# A nanobody against a phage tail assembly chaperone

The site on this phage tail assembly chaperone from Nitrosomonadaceae posed a problem of mixed chemistry. Its helices presented leucine, valine, methionine and phenylalanine side chains close beside charged groups and the polar backbone of neighboring loops. A binder had to cover the nonpolar surface without stranding polar groups away from both water and a partner.

Target sequence: MTQPKLKITPNPTFQGEVPIGGHGEAEPLVLQITFRHMGKKAARAWLVGMEGSERPAADTLLEIVSGVQDESGVEIPASAAVFEELMDNYPQPFADIVTAWSDFLTGARQKN

Starting nanobody: QVQLVESGGGLVQAGDSLRLSCAASGRTDDVFFMGWFRQAPGKERERVASIFEPLDFEDYADSVKGRFTISRDNAKRTLYLQMNTLKPEDTAVYYCAAHGESYGRYWGQGTQVTVSS

In silico complex, binder last:
Amino acid sequence: MTQPKLKITPNPTFQGEVPIGGHGEAEPLVLQITFRHMGKKAARAWLVGMEGSERPAADTLLEIVSGVQDESGVEIPASAAVFEELMDNYPQPFADIVTAWSDFLTGARQKN
Amino acid sequence: QVQLVESGGGLVQAGDSLRLSCAASGRTDDVFFMGWFRQAPGKERERVASIFEPLDFEDYADSVKGRFTISRDNAKRTLYLQMNTLKPEDTAVYYCAAHGESYGRYWGQGTQVTVSS
């Protein structure tokens, strides 16, 4: 048995609930999303780089999201197709996901 | 479906200030970035300042930090750029830009800023 060691590098991913706002007064779709960890310095650089990017929004979300759980709690890998469908059906899923990610990194939201 | 209209450009002397305005109209509810870009003759368009709207996260090009300030009035759907201590190097056409969930950029027609020495 090895002794526990201090770990100062966070786990490479973390999970959190993200409410995806629906149209009008519709109830939000609540997704369990697995995010890639990123230090605050790198997260700032990512946001700045997004402003200048010509890449599709769905592809850029893959840089911060690794997976989404289905209704059964089974992890499915994130894909551009999933995000494209989400953005087609909901008014602001990109903003909702990126805001939640930033809040989790700063501790403004509780991770699961 | 988003229209952006810039105003406030003009001819000024080095050291002067100008305030640019960008009125946004149409379908603006999916916009998550707004910003100011500029293009000088013979140069590529470059980012000047931007806001990620959901977080009020602002960023500035190094060449304008401390001199320019981006701000907004959400009730009027208007973005501003306060430009202080203007230099001849700031001479350019200034464009307002918005990015929405479709991830396309929407551009205004631009407003000329000319700073003479």
């Amino acid at each position: 048995m090895t002794q526990p060691k201090l770990k100062i590098t966070p786990n490479p991913t973390f999970q959190g609930e993200v409410p995806i706002g629906g149209h009008g007064e519709a109830e939000p779709l609540v997704l369990q999303i697995t995010f890639r960890h990123m230090g605050k310095k790198a997260a700032r650089a990512w946001l700045v780089g997004m402003e200048g990017s010509e890449r599709p929004a769905a592809d850029t979300l893959l840089e911060i999201v690794s997976g989404v759980q289905d209704e059964s709690g089974v992890e499915i890998p994130a894909s551009a197709a999933v995000f494209e469908e989400l953005m087609d059906n909901y008014p602001q899923p990109f903003a909702d996901i990126v805001t939640a990610w930033s809040d989790f990194l700063t501790g403004a939201r509780q991770k699961n | 479906q988003v229209q952006l209209v810039e105003s406030g450009g003009g001819l000024v002397q080095a050291g002067d200030s100008l305030r640019l305005s960008c009125a946004a109209s149409g379908r603006t509810d999916d916009v998550f970035f707004m910003g100011w870009f500029r293009q000088a003759p013979g140069k590529e368009r470059e980012r000047v300042a931007s806001i990620f709207e959901p977080l009020d996260f602002e960023d500035y090009a190094d060449s304008v930090k401390g001199r320019f300030t981006i701000s907004r009035d959400n009730a009027k759907r208007t973005l501003y750029l306060q430009m202080n201590t203007l230099k001849p190097e700031d001479t350019a056409v200034y464009y307002c830009a918005a990015h929405g969930e479709s991830y396309g950029r929407y551009w205004g027609q631009g407003t000329q800023v000319t700073v003479s020495s």

Residues are numbered sequentially along each chain, not by an antibody scheme. All structures and binding effects were computed, and none was measured.

In the starting model, the nanobody's Phe32 and Phe33 in CDR1 met target Phe94, Met50 and Glu51. Its CDR2 residues Phe52, Leu55 and Phe57 covered helical surface around target Leu47 and Val98, while Glu101 and Arg105 in CDR3 hydrogen-bonded to the target's backbone. Each mutant was compared with the parent sequence, meaning the best design up to that point.

## P54W

P54W, in CDR2, was predicted to impair binding. The proline had only grazed target Ala95 and Thr99, and with tryptophan the nanobody could not be placed reliably. The bulky indole may not have fitted, or the loop may have needed proline's rigidity.

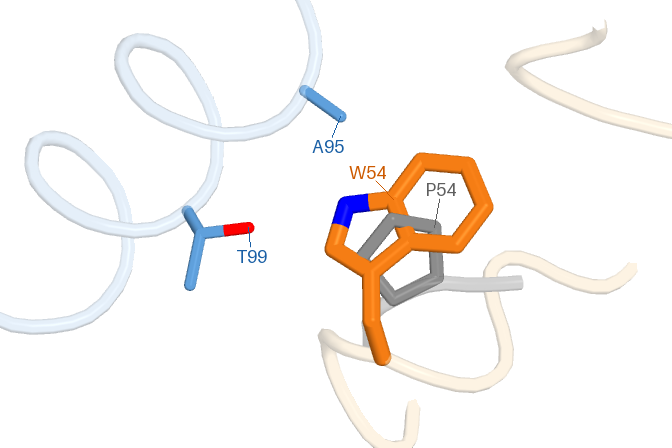
P54W near target Ala95 and Thr99, with the old side chain gray, the new one orange and target residues blue. The close-ups each come from a single predicted structure, whose polar contacts are dashed; the text follows the consensus of the predictions, so the two can differ.

## F32R

The CDR1 mutant F32R ranked far lower than the parent sequence. Phe32 had rested against target Phe94, and arginine left no dependable binding mode. A charged group was probably a poor substitute in a contact between two nonpolar rings.

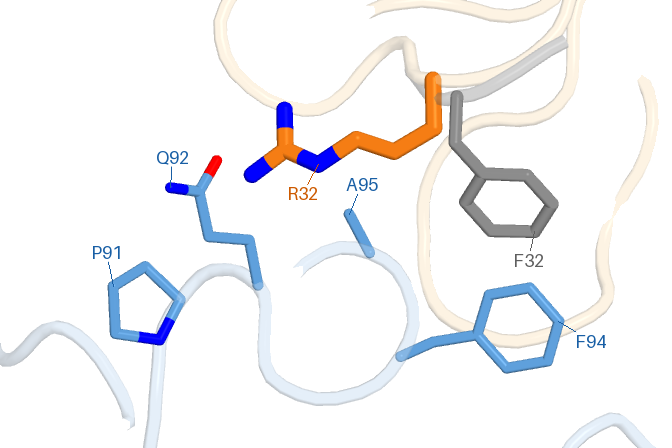
F32R overlaid on the parent's pose, with target Pro91, Gln92, Phe94 and Ala95.

## F52L

F52L, in CDR2, was predicted to bind much worse. The phenyl ring had lain against target Leu47 and Val98, whereas the mutant's position on the target was uncertain. Leucine is also hydrophobic, so the ring's size and flat shape seemed to matter.

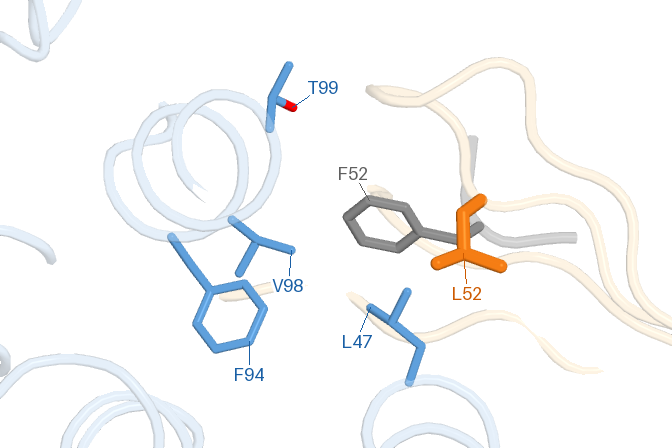
F52L with target Leu47, Phe94, Val98 and Thr99.

## L55Q

For L55Q, also in CDR2, the predicted effect was strongly negative. Leucine had contacted target Thr99 and Ser102, but glutamine gave no convincing complex. Although those partners carry hydroxyls, the position apparently favored nonpolar bulk over an amide that is costly to strip of water.

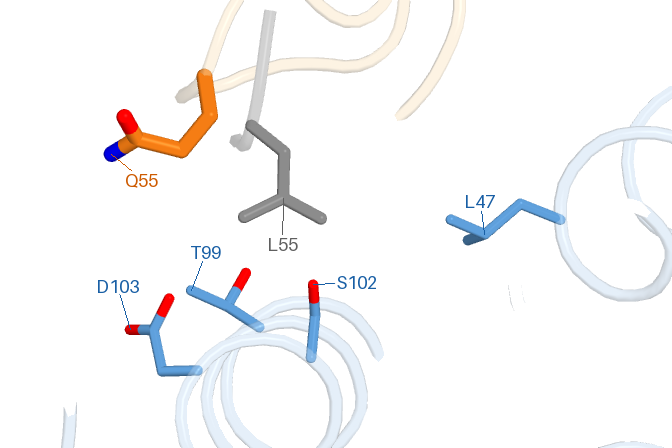
L55Q superimposed on the parent's pose, beside target Leu47, Thr99, Ser102 and Asp103.

## E101L

E101L, in CDR3, was predicted to be harmful. Glu101 had touched target Gln92, Pro93 and Phe94 and hydrogen-bonded to the backbone of Phe94 and Ala95. The leucine mutant could not be docked with confidence, perhaps because a branched hydrocarbon suited this polar start of a helix poorly.

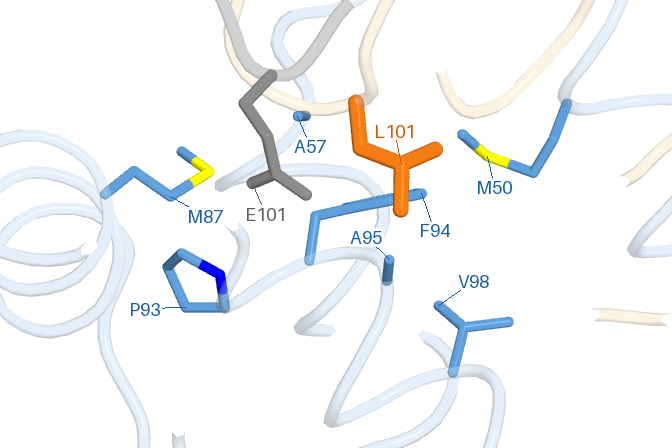
E101L laid onto the parent's pose, among target Met50, Ala57, Met87, Pro93, Phe94, Ala95 and Val98.

## S102N

The CDR3 mutation S102N was predicted to improve binding and was carried forward. Neither serine nor asparagine touched the target consistently. Elsewhere, binder Phe32 gained target Ala95, binder Phe52 exchanged target Val98 for Val48 and Glu51, and binder Asp59 lost its salt bridge to target Arg44. The contacts gave no direct explanation for the gain.

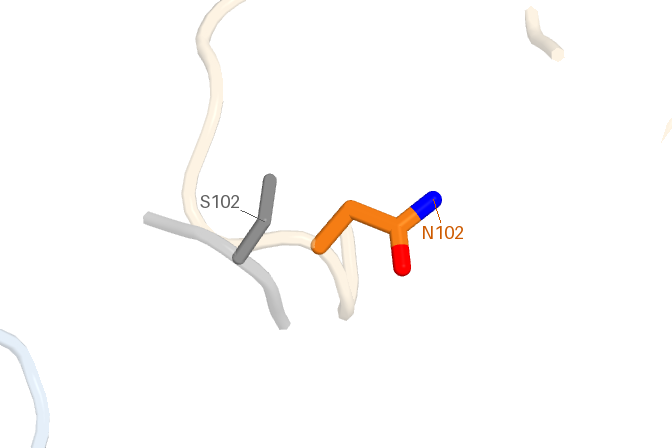
S102N, with no target residue close enough to be drawn.

## M34K

M34K, in CDR1, ranked far lower. Methionine had merely brushed target Glu51, and despite that nearby acid, lysine yielded no trustworthy pose. This position usually points into a nanobody's core, so a buried charge may have disturbed the support for the loop.

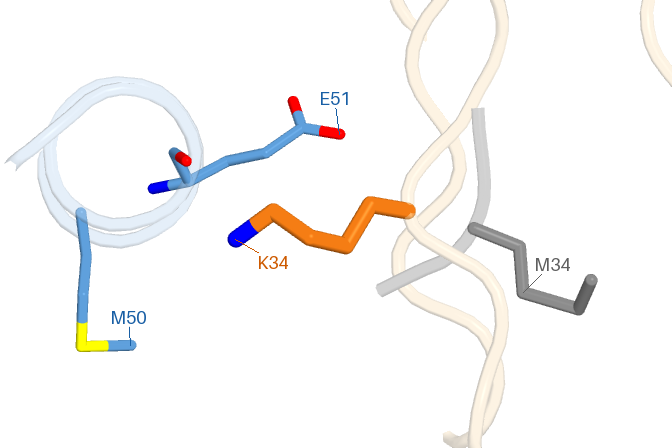
M34K overlaid on the parent's pose, near target Met50 and Glu51.

## H99R

The predicted effect of H99R, in CDR3, was negative. Histidine had made no persistent contact, while arginine hydrogen-bonded to the backbone of target Met50, Ser53 and Arg55. The nanobody also moved, so that its Phe32 lost target Ala95 and its Phe52 traded target Val48 for Val98. The new bonds apparently did not repay the rearrangement.

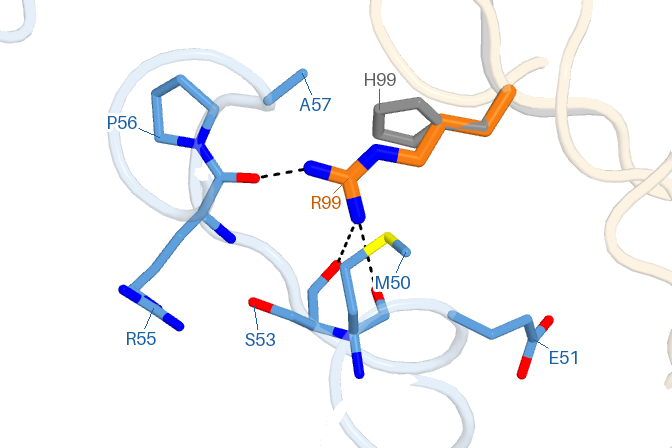
H99R with the parent laid onto the new pose, showing target Met50, Glu51, Ser53, Arg55, Pro56 and Ala57.

## F32Y

F32Y was predicted to bind worse. Phenylalanine had touched target Phe94 and Ala95, but tyrosine kept only Phe94. The nanobody settled differently, and its Phe52 lost target Val48 and Glu51 while regaining Val98. The added hydroxyl seemed hard to accommodate in this nonpolar contact.

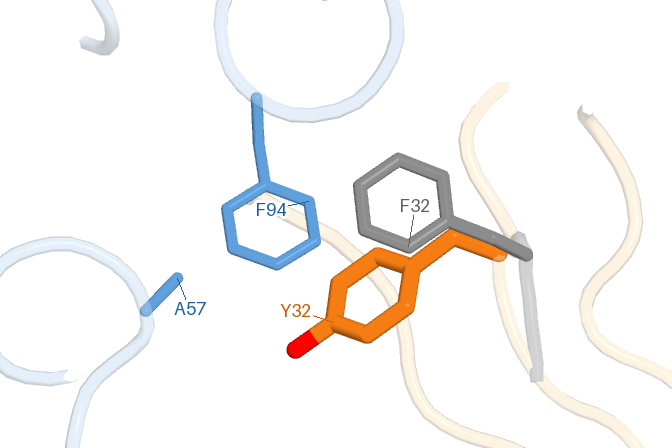
F32Y beside target Ala57 and Phe94, with the parent superimposed on the new pose.

## E101K

E101K was predicted to be helpful, and this mutant became the parent sequence. Glutamate had contacted target Gln92 and hydrogen-bonded to the backbone of Ala95. Lysine lay along both residues and formed a hydrogen bond between its own backbone and that of Ala95. Binder Phe32 also reached target Val98, binder His99 met target Glu51, and binder Asn102 bonded to the backbone of target Met87. No salt bridge to the lysine appeared, so a better seated loop was a likelier explanation than charge pairing.

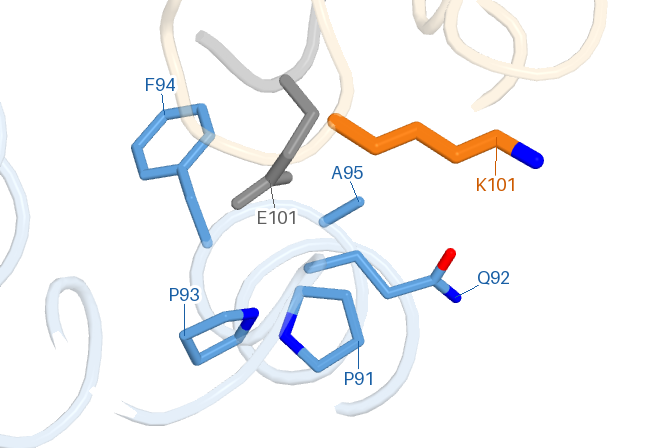
E101K with target Pro91, Gln92, Pro93, Phe94 and Ala95.

## K101W

K101W ranked lower. Tryptophan contacted target Phe94, Ala95 and Val98, but gave up Gln92 and the backbone bond to Ala95. Binder Phe32 lost target Ala95 and Val98, and binder Asn102 lost its bond to target Met87. The indole appeared to compete for surface that Phe32 had already covered.

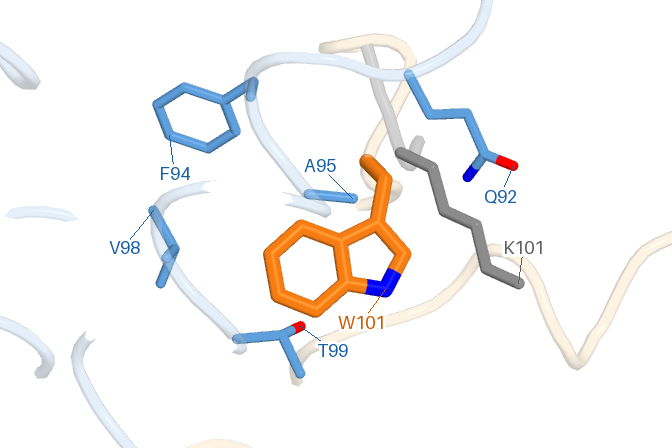
K101W among target Gln92, Phe94, Ala95, Val98 and Thr99.

## E58I

E58I, in CDR2, was predicted to be harmless but offered no advantage, and it was not kept. Neither side chain engaged the target steadily. Binder His99 exchanged target Glu51 for Met50 and Phe94, with no evident net effect.

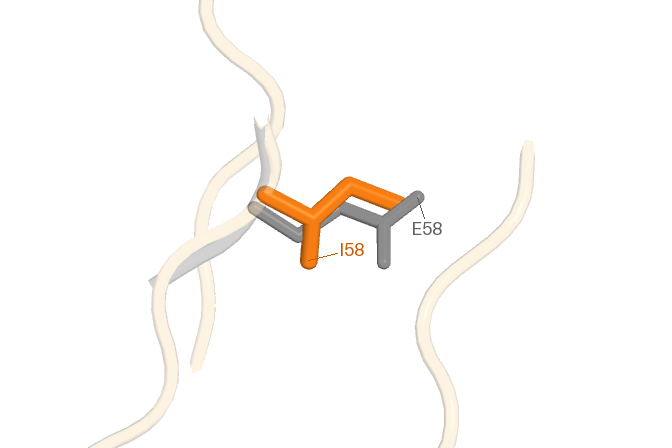
E58I, with no target residue near enough to show.

## H99R with Lys101

Made in the sequence carrying Lys101, H99R was predicted to bind better and was retained. Histidine had simply rested against target Glu51, whereas arginine formed a salt bridge with it, as did binder Arg105. Binder Phe37 and Ser50 gave up their contact and hydrogen bond with that glutamate.

The two parents in which H99R was tried differed only at position 101. Lysine there had presumably positioned the loop so that arginine could reach the acid without displacing the nanobody.

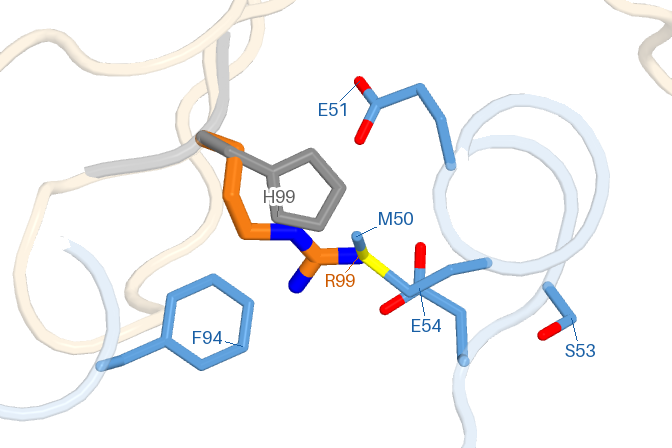
H99R with target Met50, Glu51, Ser53, Glu54 and Phe94.

## K101S

K101S was predicted to impair binding severely. Serine still touched target Gln92 but lost both the contact and the backbone bond with Ala95, and binder Arg99 no longer paired with target Glu51. Serine has the same backbone groups as lysine, so the long side chain probably helped to hold them in place.

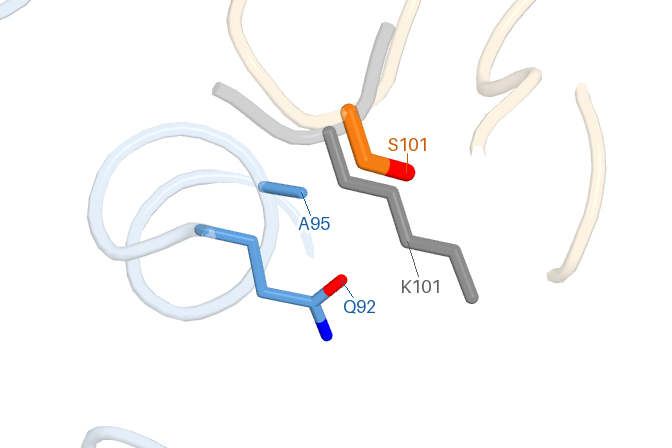
K101S beside target Gln92 and Ala95.

## F52N

The F52N mutant was predicted to bind worse. Phenylalanine had covered target Leu47, Val48 and Glu51, while asparagine offered only a hydrogen bond to Glu51. Binder Arg47, in the framework, replaced Arg99 in pairing with that acid. As with leucine here, a smaller side chain seemed unable to stand in for the ring.

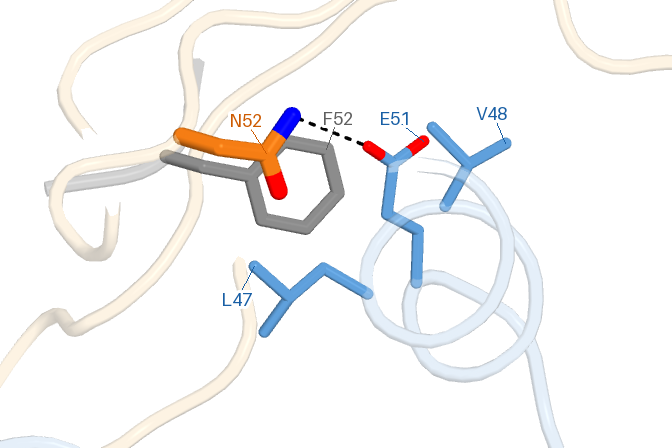
F52N facing target Leu47, Val48 and Glu51.

## N102T

N102T ranked about level with the parent sequence, which was retained. Asparagine had contacted target Met87, Pro91 and Gln92 and bonded to the Met87 backbone, whereas threonine only skimmed Met87 and Pro91. The salt bridge from binder Arg99 and the backbone bond from binder Lys101 also disappeared, while binder Phe37 and Ser50 returned to target Glu51. The unchanged ranking suggested that none of the lost bonds was indispensable.

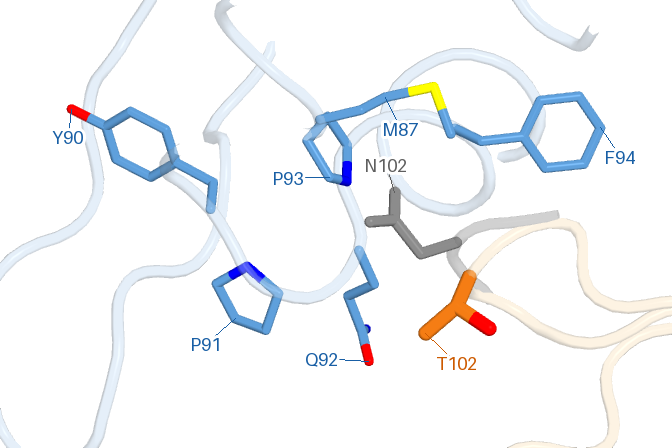
N102T with target Met87, Tyr90, Pro91, Gln92, Pro93 and Phe94.

## F32Y with Arg99 and Lys101

In this background, F32Y ranked far lower. Tyrosine preserved the ring's contacts with target Phe94, Ala95 and Val98 and added hydrogen bonds to Thr99 and its backbone. However, binder Arg99 lost its salt bridge and binder Asn102 left target Met87. Since similar losses were tolerated in N102T, they hardly explained so large a drop. Burying the hydroxyl may itself have been costly.

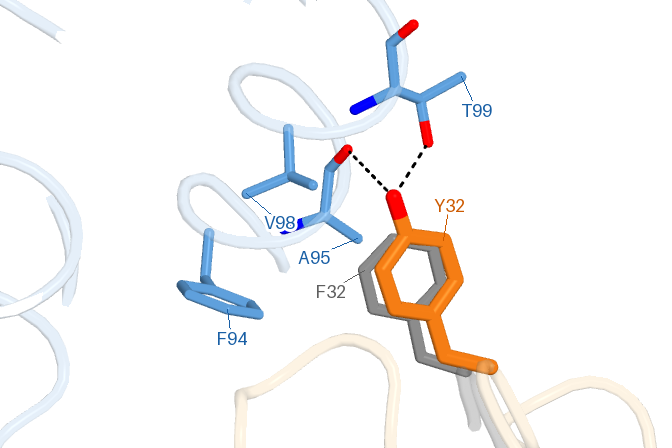
F32Y with target Phe94, Ala95, Val98 and Thr99.

## F33H

F33H, in CDR1, was predicted to be harmful. Phenylalanine had spanned target Leu47, Met50 and Glu51, but histidine retained only Glu51. Binder Arg99, Lys101 and Asn102 also lost polar bonds to the target. The smaller, more polar ring probably covered the two hydrophobic side chains poorly.

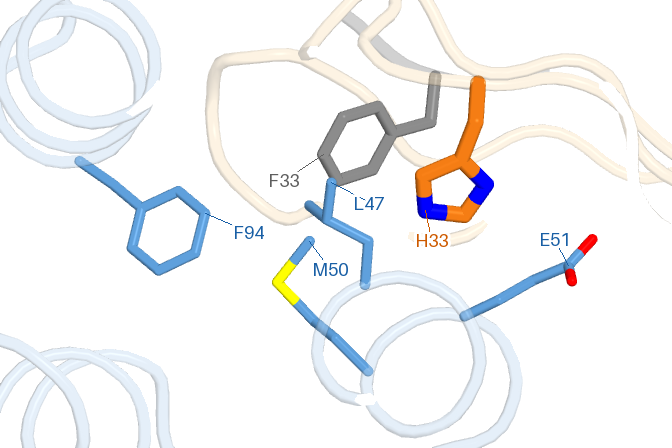
F33H among target Leu47, Met50, Glu51 and Phe94.

## The resulting design

The best design combined S102N, E101K and H99R, all in CDR3. It ranked far higher than the starting nanobody, and its interface was predicted with confidence.

Final sequence: QVQLVESGGGLVQAGDSLRLSCAASGRTDDVFFMGWFRQAPGKERERVASIFEPLDFEDYADSVKGRFTISRDNAKRTLYLQMNTLKPEDTAVYYCAARGKNYGRYWGQGTQVTVSS

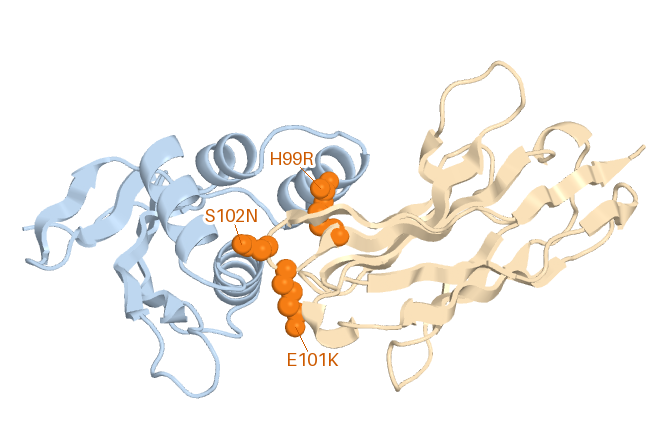
The final complex, with the target pale blue, the nanobody pale orange and the side chains that differ from the start as orange spheres.

## What the target wants from a binder

The predictions favored a nonpolar center built on phenylalanines. Binder Phe32 covered target Phe94, Ala95 and Val98, while binder Phe33 and Phe52 shared the helix bearing target Leu47 and Glu51. Binder Pro54 and Leu55 were preferred to the replacements tried. Binder Phe57, against target Arg44, Leu47 and Val48, and binder Tyr103, against target Met50, Phe94 and the loop around Pro56, completed the surface but were never varied.

Around this center, the predictions favored a long, flexible side chain with a polar tip at binder position 101, best of all lysine, lying along target Gln92 and Ala95. With that lysine present, arginine was preferred at position 99, where it joined binder Arg105 in pairing with target Glu51. Position 102 accepted asparagine or threonine, and position 58 made little difference.

The changes to avoid, by these predictions, were shrinking the central rings or making them polar, adding a large ring at binder position 54 or 101, shortening the side chain at 101, and placing a charge at 34. New hydrogen bonds alone were a poor guide, since several mutants gained them and still ranked lower.